Changing a minibinder against methionine aminopeptidase

The binder covers a surface of bacterial methionine aminopeptidase made mostly of loops, with a few strand residues. It includes an aromatic cluster, exposed glutamates and backbone groups available for hydrogen bonding.

Target sequence: MNIHIKSNVEIEKMRKSGQVLAFVLDHLKKIAKAGMTTKELDVEAEKIIRQNKMLPSFKGYNGFPASICTPINEEVVHTIPSDRRLKDGDLLTVDAGVTYEGLITDAAVIIPIGSVSKEITDFIKTAERALTEAILMVKPGNRVGDISNAIQKVIEGKGYSVVRELTGHGVGYHLHEEPTVYNYGKKGSGVSLKPGMAMAIEPIFTMGQRYIKTLKDNWNIVTKDGSLATQIEHTVLVTANGCEILTLLKS

Starting binder, a helical design of 68 residues: MKDPEAMFEEIKKEARKQGLDEELIGFVEKDFLPIGEYTEQTLRNLMAAYMVPPKTRELMLKVYEKYK

All structures and outcomes here come from computational prediction and assessment of the interface, not from measurement. Every change is made in the binder, and each mutant is built from and compared with the best design so far.

What does Asp31Glu/Arg57Ala do? Asp31 hydrogen-bonds to target Tyr182, and Arg57 rests against target Asn218.

Result: Predicted affinity is lower. Glu31 touches Tyr182 without the hydrogen bond, and Ala57 makes no lasting contact. Either loss could be responsible, and a new salt bridge from binder Lys30 to target Glu178 does not compensate.

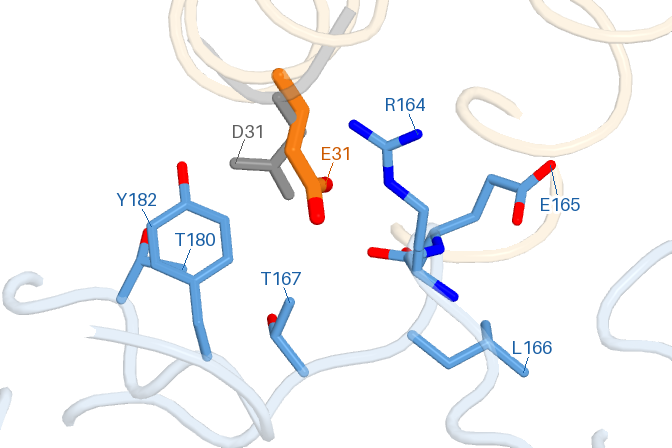
Asp31Glu near target Thr167 and Tyr182, with the old side chain gray, the new one orange and target residues blue. In every panel, a dashed line is a polar contact in that particular model; some don't hold up in repeat predictions, and the text doesn't count them.

How does Gln41Phe/Leu46Lys fare? Both sit in helix 3, where Gln41 contacts target Lys213 and Leu46 contacts target Glu165.

Result: Predicted affinity is much lower. The binder cannot be placed reliably, so no contacts show which change is responsible.

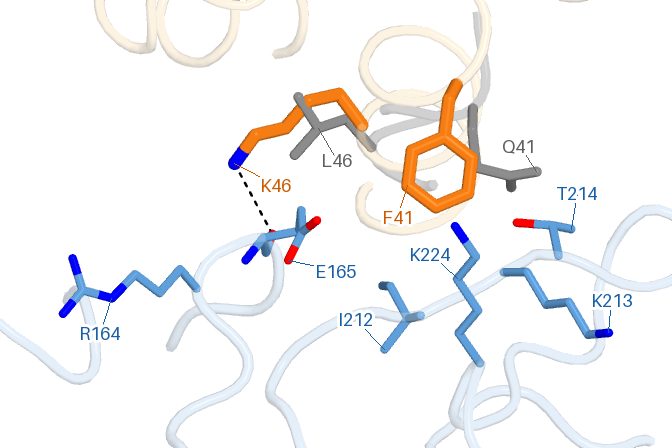
Gln41Phe/Leu46Lys near target Glu165 and Lys213.

What about Leu46Met, which puts a flexible, unbranched side chain where leucine meets target Glu165?

Result: This mutant has lower predicted affinity. Met46 still touches Glu165, and binder Lys30 gains a salt bridge to target Glu178, so the contacts do not explain the decline.

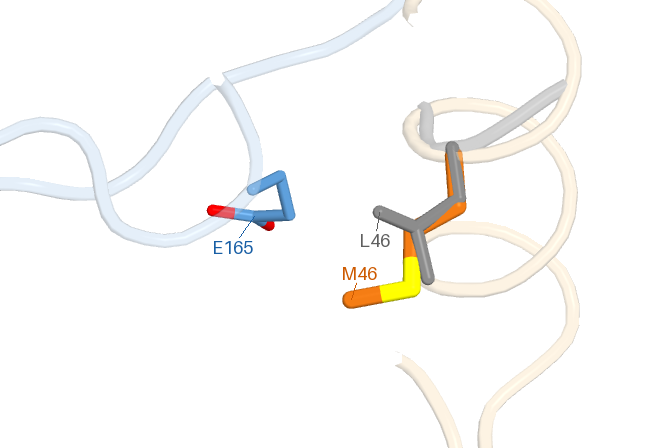
Leu46Met beside target Glu165.

What follows from Asn45Gln/Arg57Asn? Asn45, in helix 3, hydrogen-bonds to target Glu165 and Thr214 and to the backbone of Ile212 and Thr214. Arg57 touches target Asn218.

Result: Predicted affinity is far lower, with no dependable binding arrangement. Glutamine's extra carbon may push the amide out of its hydrogen-bond network, though the second change could contribute.

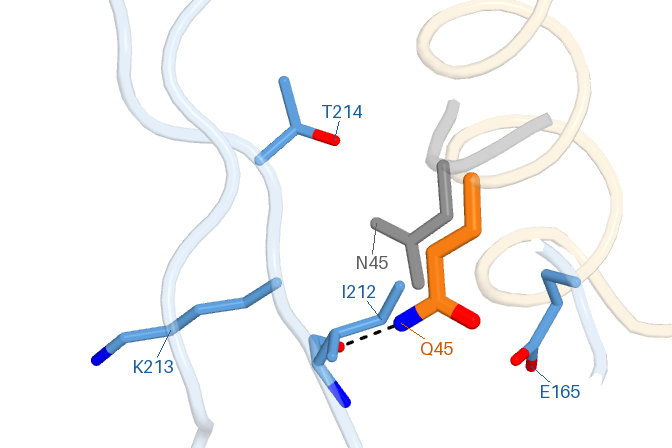
Asn45Gln among target Glu165, Ile212 and Thr214.

How does the binder respond to Asp31His/Ala48Leu? Asp31 hydrogen-bonds to target Tyr182. Ala48 nestles against target Thr214 and Ile221, its backbone bonding to target His78.

Result: The pair gives much lower predicted affinity and an uncertain placement. Leucine may be too large for alanine's space, but its effect is not isolated.

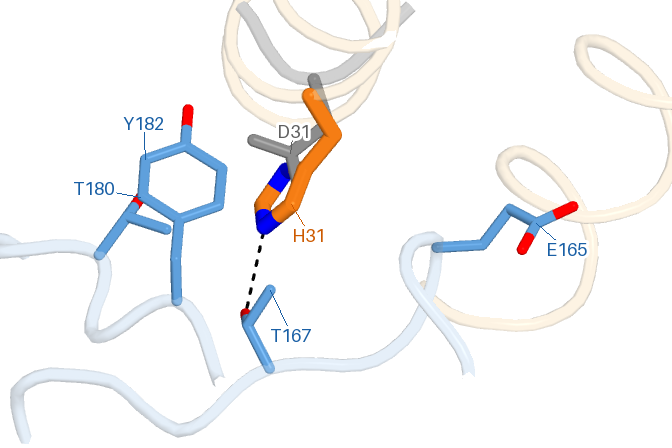
Asp31His near target Thr180 and Tyr182.

What happens with Gln41Ile/Leu46Arg, at the positions touching target Lys213 and Glu165, respectively?

Result: Predicted affinity is far lower. Arg46 forms a salt bridge with Glu165, and binder Arg44 hydrogen-bonds to target Asn218. However, Ile41 has no stable partner, binder Asn45 loses Glu165, and binder Asp31 no longer lies snugly against target Tyr182. The new charge pair may come at the cost of more useful contacts.

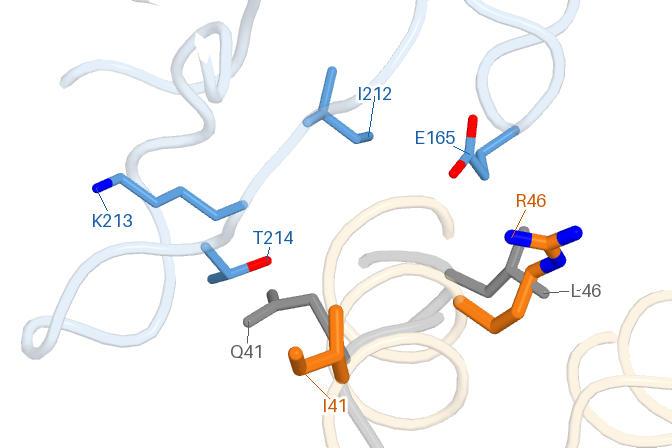
Gln41Ile/Leu46Arg near target Glu165 and Lys213.

What does Asn45Gln/Pro53Lys do? Asn45 bonds to target Glu165, Ile212 and Thr214, while the loop residue Pro53 leans on target Asn62.

Result: Predicted affinity is much lower, and the binder's position is unresolved. Two such outcomes with Gln45 cast suspicion on the longer amide, although neither tests it alone.

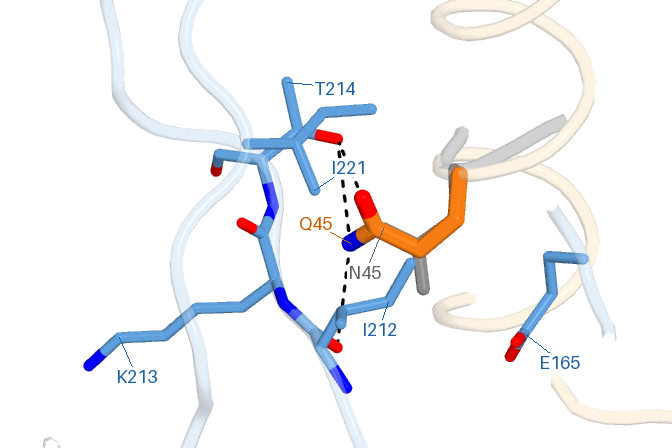
Asn45Gln near target Glu165, Ile212 and Thr214.

And Arg44Lys/Asn45Pro? Arg44 only grazes target Thr214 and Asn218, next to the hydrogen-bond network of Asn45.

Result: Far lower predicted affinity follows, without a trustworthy model of the complex. Proline lacks the side-chain amide and tends to disrupt helices, making it the likelier cause.

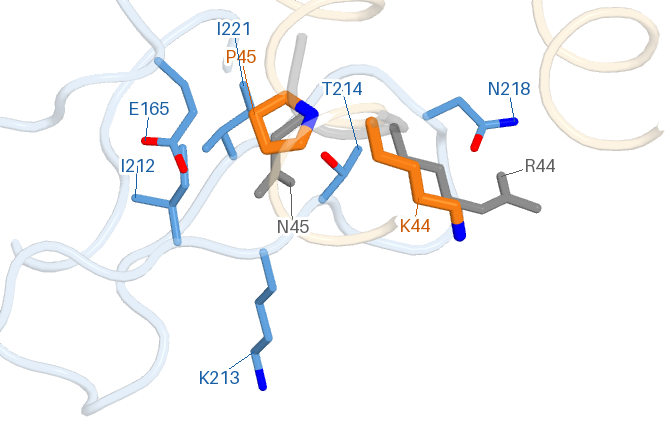
Arg44Lys/Asn45Pro near target Glu165, Thr214 and Asn218.

What if Arg57Glu reverses the charge where helix 4 meets target Asn218?

Result: Predicted affinity is lower. Glu57 hardly reaches Asn218, a loss that probably outweighs the salt bridge gained between binder Lys30 and target Glu178.

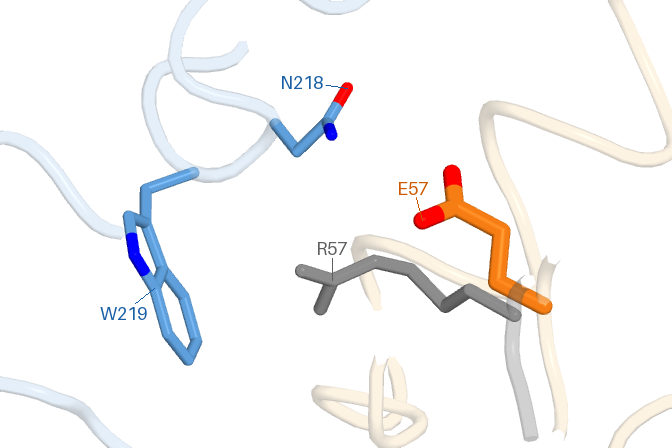
Arg57Glu beside target Asn218 and Trp219.

How does Phe27Leu/Arg57Tyr fare? Phe27, in helix 2, lies across target His176, Glu177 and Glu178, and Arg57 contacts target Asn218.

Result: The mutant comes out lower in predicted affinity. Tyr57 keeps the Asn218 contact and adds a hydrogen bond, but Leu27 reaches only His176. Losing the broad aromatic ring plausibly costs more than tyrosine adds.

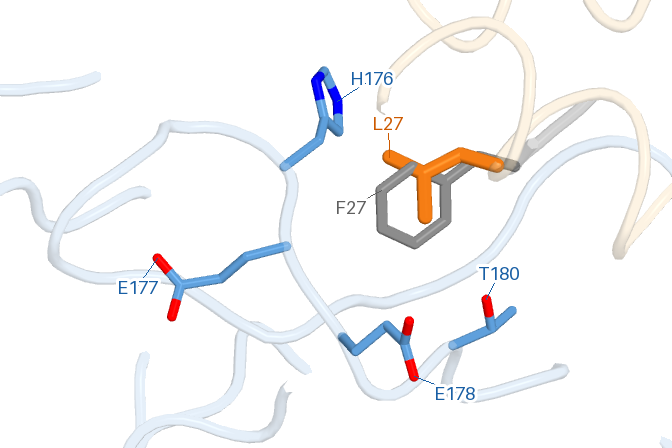
Phe27Leu against target His176, Glu177 and Glu178.

What comes of Leu46Gln/Met51Thr? Leu46 touches target Glu165. Met51 reaches from a loop into target Tyr61, Phe64, His78 and Trp219, while its backbone bonds to target Asn62.

Result: Predicted affinity is much lower, and no reliable placement emerges. Short, polar threonine probably cannot fill the aromatic cluster as methionine does, though Gln46 may share the blame.

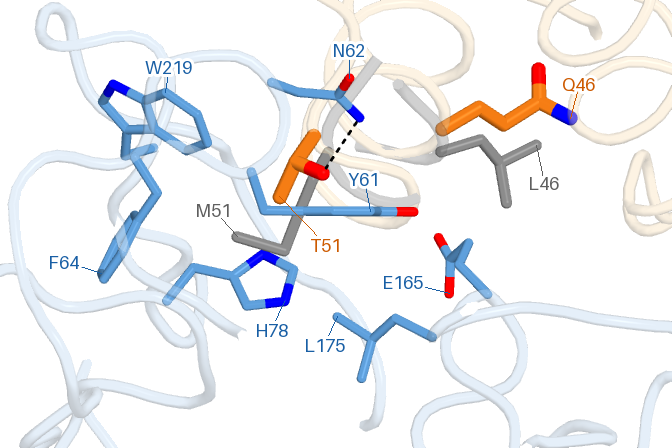
Leu46Gln/Met51Thr with target Tyr61, Phe64, His78, Glu165 and Trp219.

What if Glu23Arg reverses a charge in helix 2, where glutamate only brushes target His174 and His176?

Result: Predicted affinity is higher, and this becomes the best design so far. Arg23 lies against His174 and hydrogen-bonds to it and to the His176 backbone. Arginine's reach and hydrogen-bond donors seem to suit this loop.

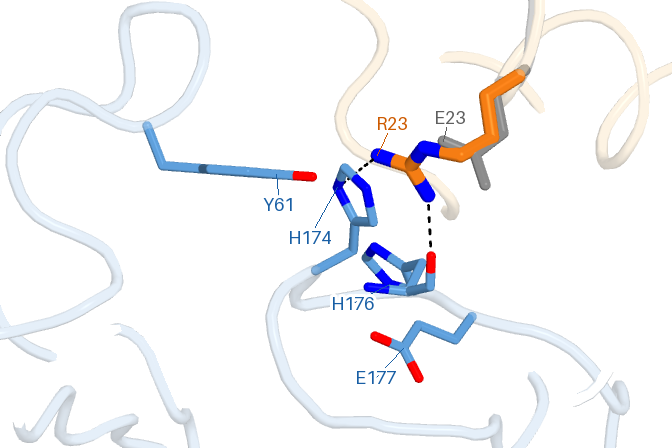
Glu23Arg beside target His174 and His176.

With Arg23 in place, what does Arg44Trp/Ala48Gly do? Arg44 skims target Thr214 and Asn218, and Ala48 sits against target Thr214 and Ile221.

Result: Predicted affinity is lower. Trp44 settles onto Thr214 and Asn218, but Gly48 keeps only the backbone bond to target His78, and binder Gln41 loses target Lys213. Removing alanine's methyl group may leave a gap and loosen the helix.

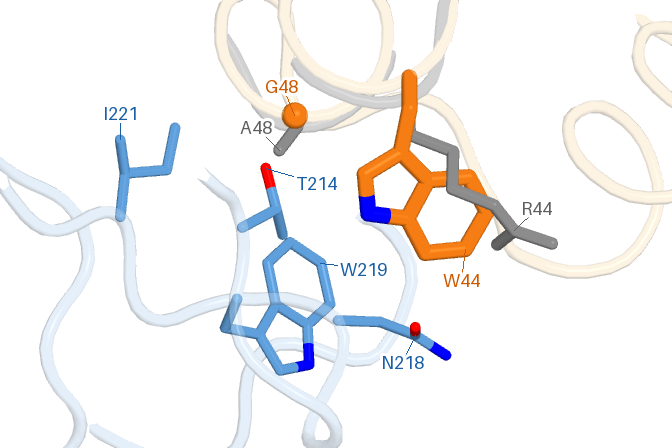
Arg44Trp/Ala48Gly near target Thr214, Asn218 and Ile221.

What about Gln41Glu/Thr42Val in helix 3? Gln41 touches target Lys213, while Thr42 has no consistent partner.

Result: The pair gives higher predicted affinity, and both changes are carried forward with Arg23. Glu41 forms a salt bridge with target Lys224, and Val42 just brushes target Glu165. The charge pair is the likelier explanation, but neither change is tested alone.

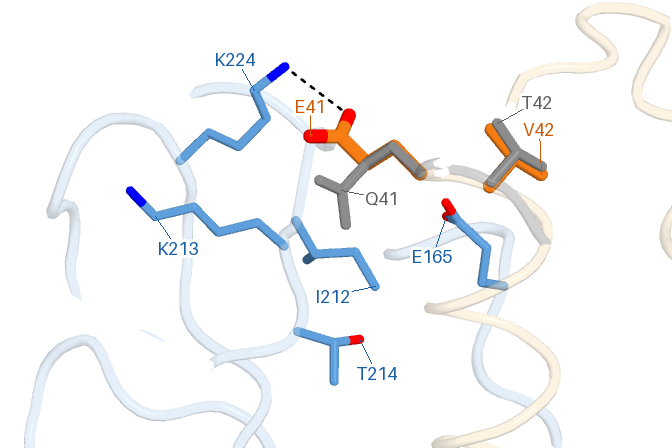
Gln41Glu/Thr42Val near target Glu165, Lys213 and Lys224.

How does Leu46Lys fare on its own, placing a positive charge where leucine meets target Glu165?

Result: Predicted affinity is lower. Lys46 touches Glu165 and bonds to its backbone, and binder Arg57 picks up contact with target Asn218, but binder Asn45 loses Glu165. As with Arg46, a long positive side chain appears to disturb its neighbor's interaction.

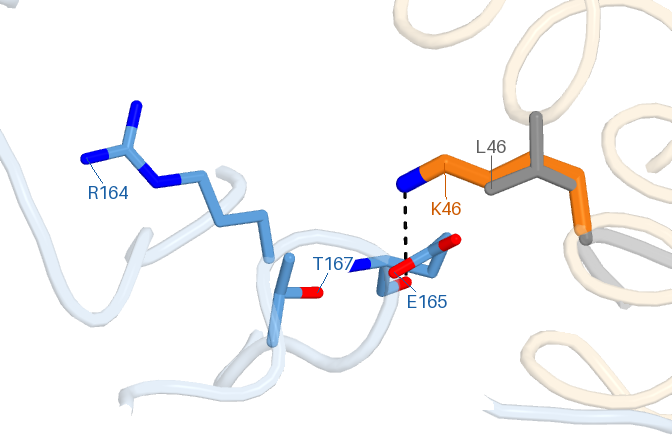
Leu46Lys beside target Arg164, Glu165 and Thr167.

What happens with Glu41Asp/Asn45His? Glu41 pairs with target Lys224, and Asn45 bonds to target Glu165, Ile212 and Thr214.

Result: Predicted affinity ends up far lower. Asp41 holds no lasting contact, and His45 touches target Ile212 and Lys213 but keeps only the hydrogen bond to the Ile212 backbone. Aspartate seems too short for the bridge, and histidine a poor substitute for the amide.

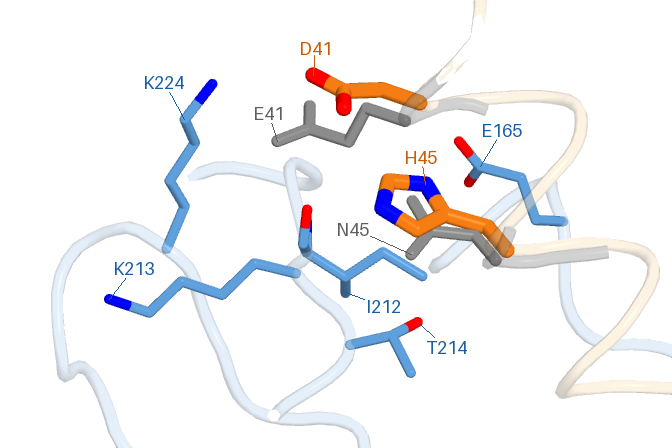
Glu41Asp/Asn45His near target Glu165, Ile212, Thr214 and Lys224.

What follows from Arg23Lys/Arg44Tyr? Arg23 contacts target His174 and bonds to the target His176 backbone, while Arg44 grazes target Thr214 and Asn218.

Result: This mutant has lower predicted affinity. Tyr44 rests on Thr214 and hydrogen-bonds to Asn218, but Lys23 scarcely meets either histidine. This suggests that position 23 needs arginine's guanidinium group as well as its charge.

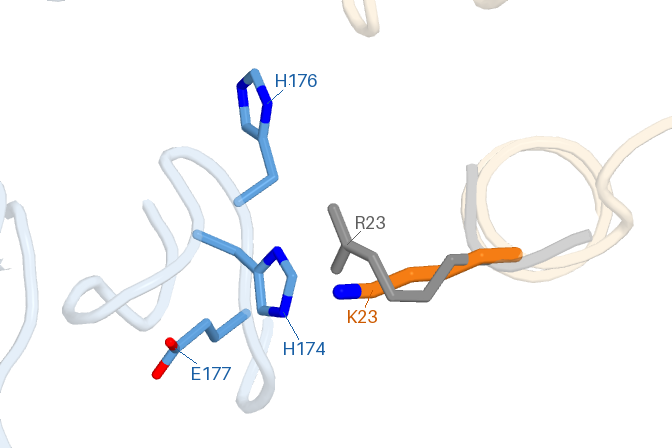
Arg23Lys beside target His174 and His176.

What does Asp31Ser/Val52Leu do? Asp31, in helix 2, hydrogen-bonds to target Tyr182, and the loop residue Val52 lightly touches target Asn62.

Result: Predicted affinity is higher, and both changes are kept. Ser31 makes only glancing contact with target Thr167 and Tyr182, as Leu52 does with Asn62, so these contacts do not explain the gain.

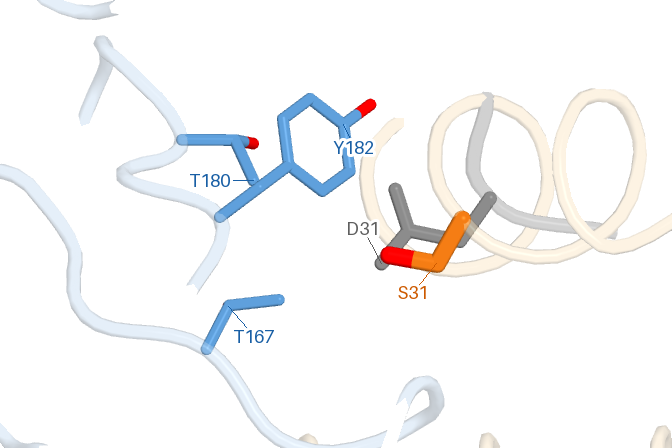
Asp31Ser near target Thr167, Thr180 and Tyr182.

The best design overall carries Glu23Arg/Asp31Ser/Gln41Glu/Thr42Val/Val52Leu. Its predicted affinity is much higher than that of the starting binder, and its interface is modelled with confidence.

Final sequence: MKDPEAMFEEIKKEARKQGLDERLIGFVEKSFLPIGEYTEEVLRNLMAAYMLPPKTRELMLKVYEKYK

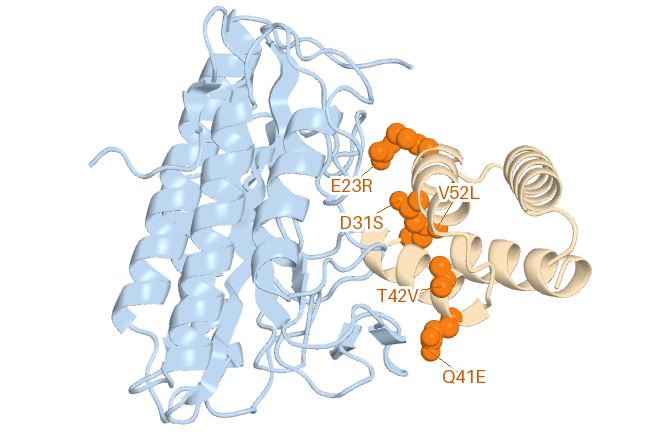
The final complex, with the target pale blue, the binder pale orange and side chains that differ from the start as orange spheres.

Against this target, the predictions favor keeping the binder's central contacts: Asn45 for hydrogen bonds to target Glu165, Ile212 and Thr214, Leu46 beside it, small Ala48 against target Thr214 and Ile221, and long, nonpolar Met51 in the aromatic cluster. Around these they favor aromatic Phe27 across target His176 to Glu178, Arg23 at target His174 and His176, Glu41 reaching target Lys224, and Arg57 near target Asn218. Serine at 31 is favored together with leucine at 52, for unclear reasons. Only positions 23, 46 and 57 are tested singly, so the other preferences are inferred from paired changes.

The predictions argue against replacing binder Asn45, putting methionine or a positive charge at 46, enlarging or removing the side chain at 48, shortening those at 23, 27, 41 or 51, and making 57 acidic. They favor adding a salt bridge or hydrogen bond where it leaves the central contacts intact.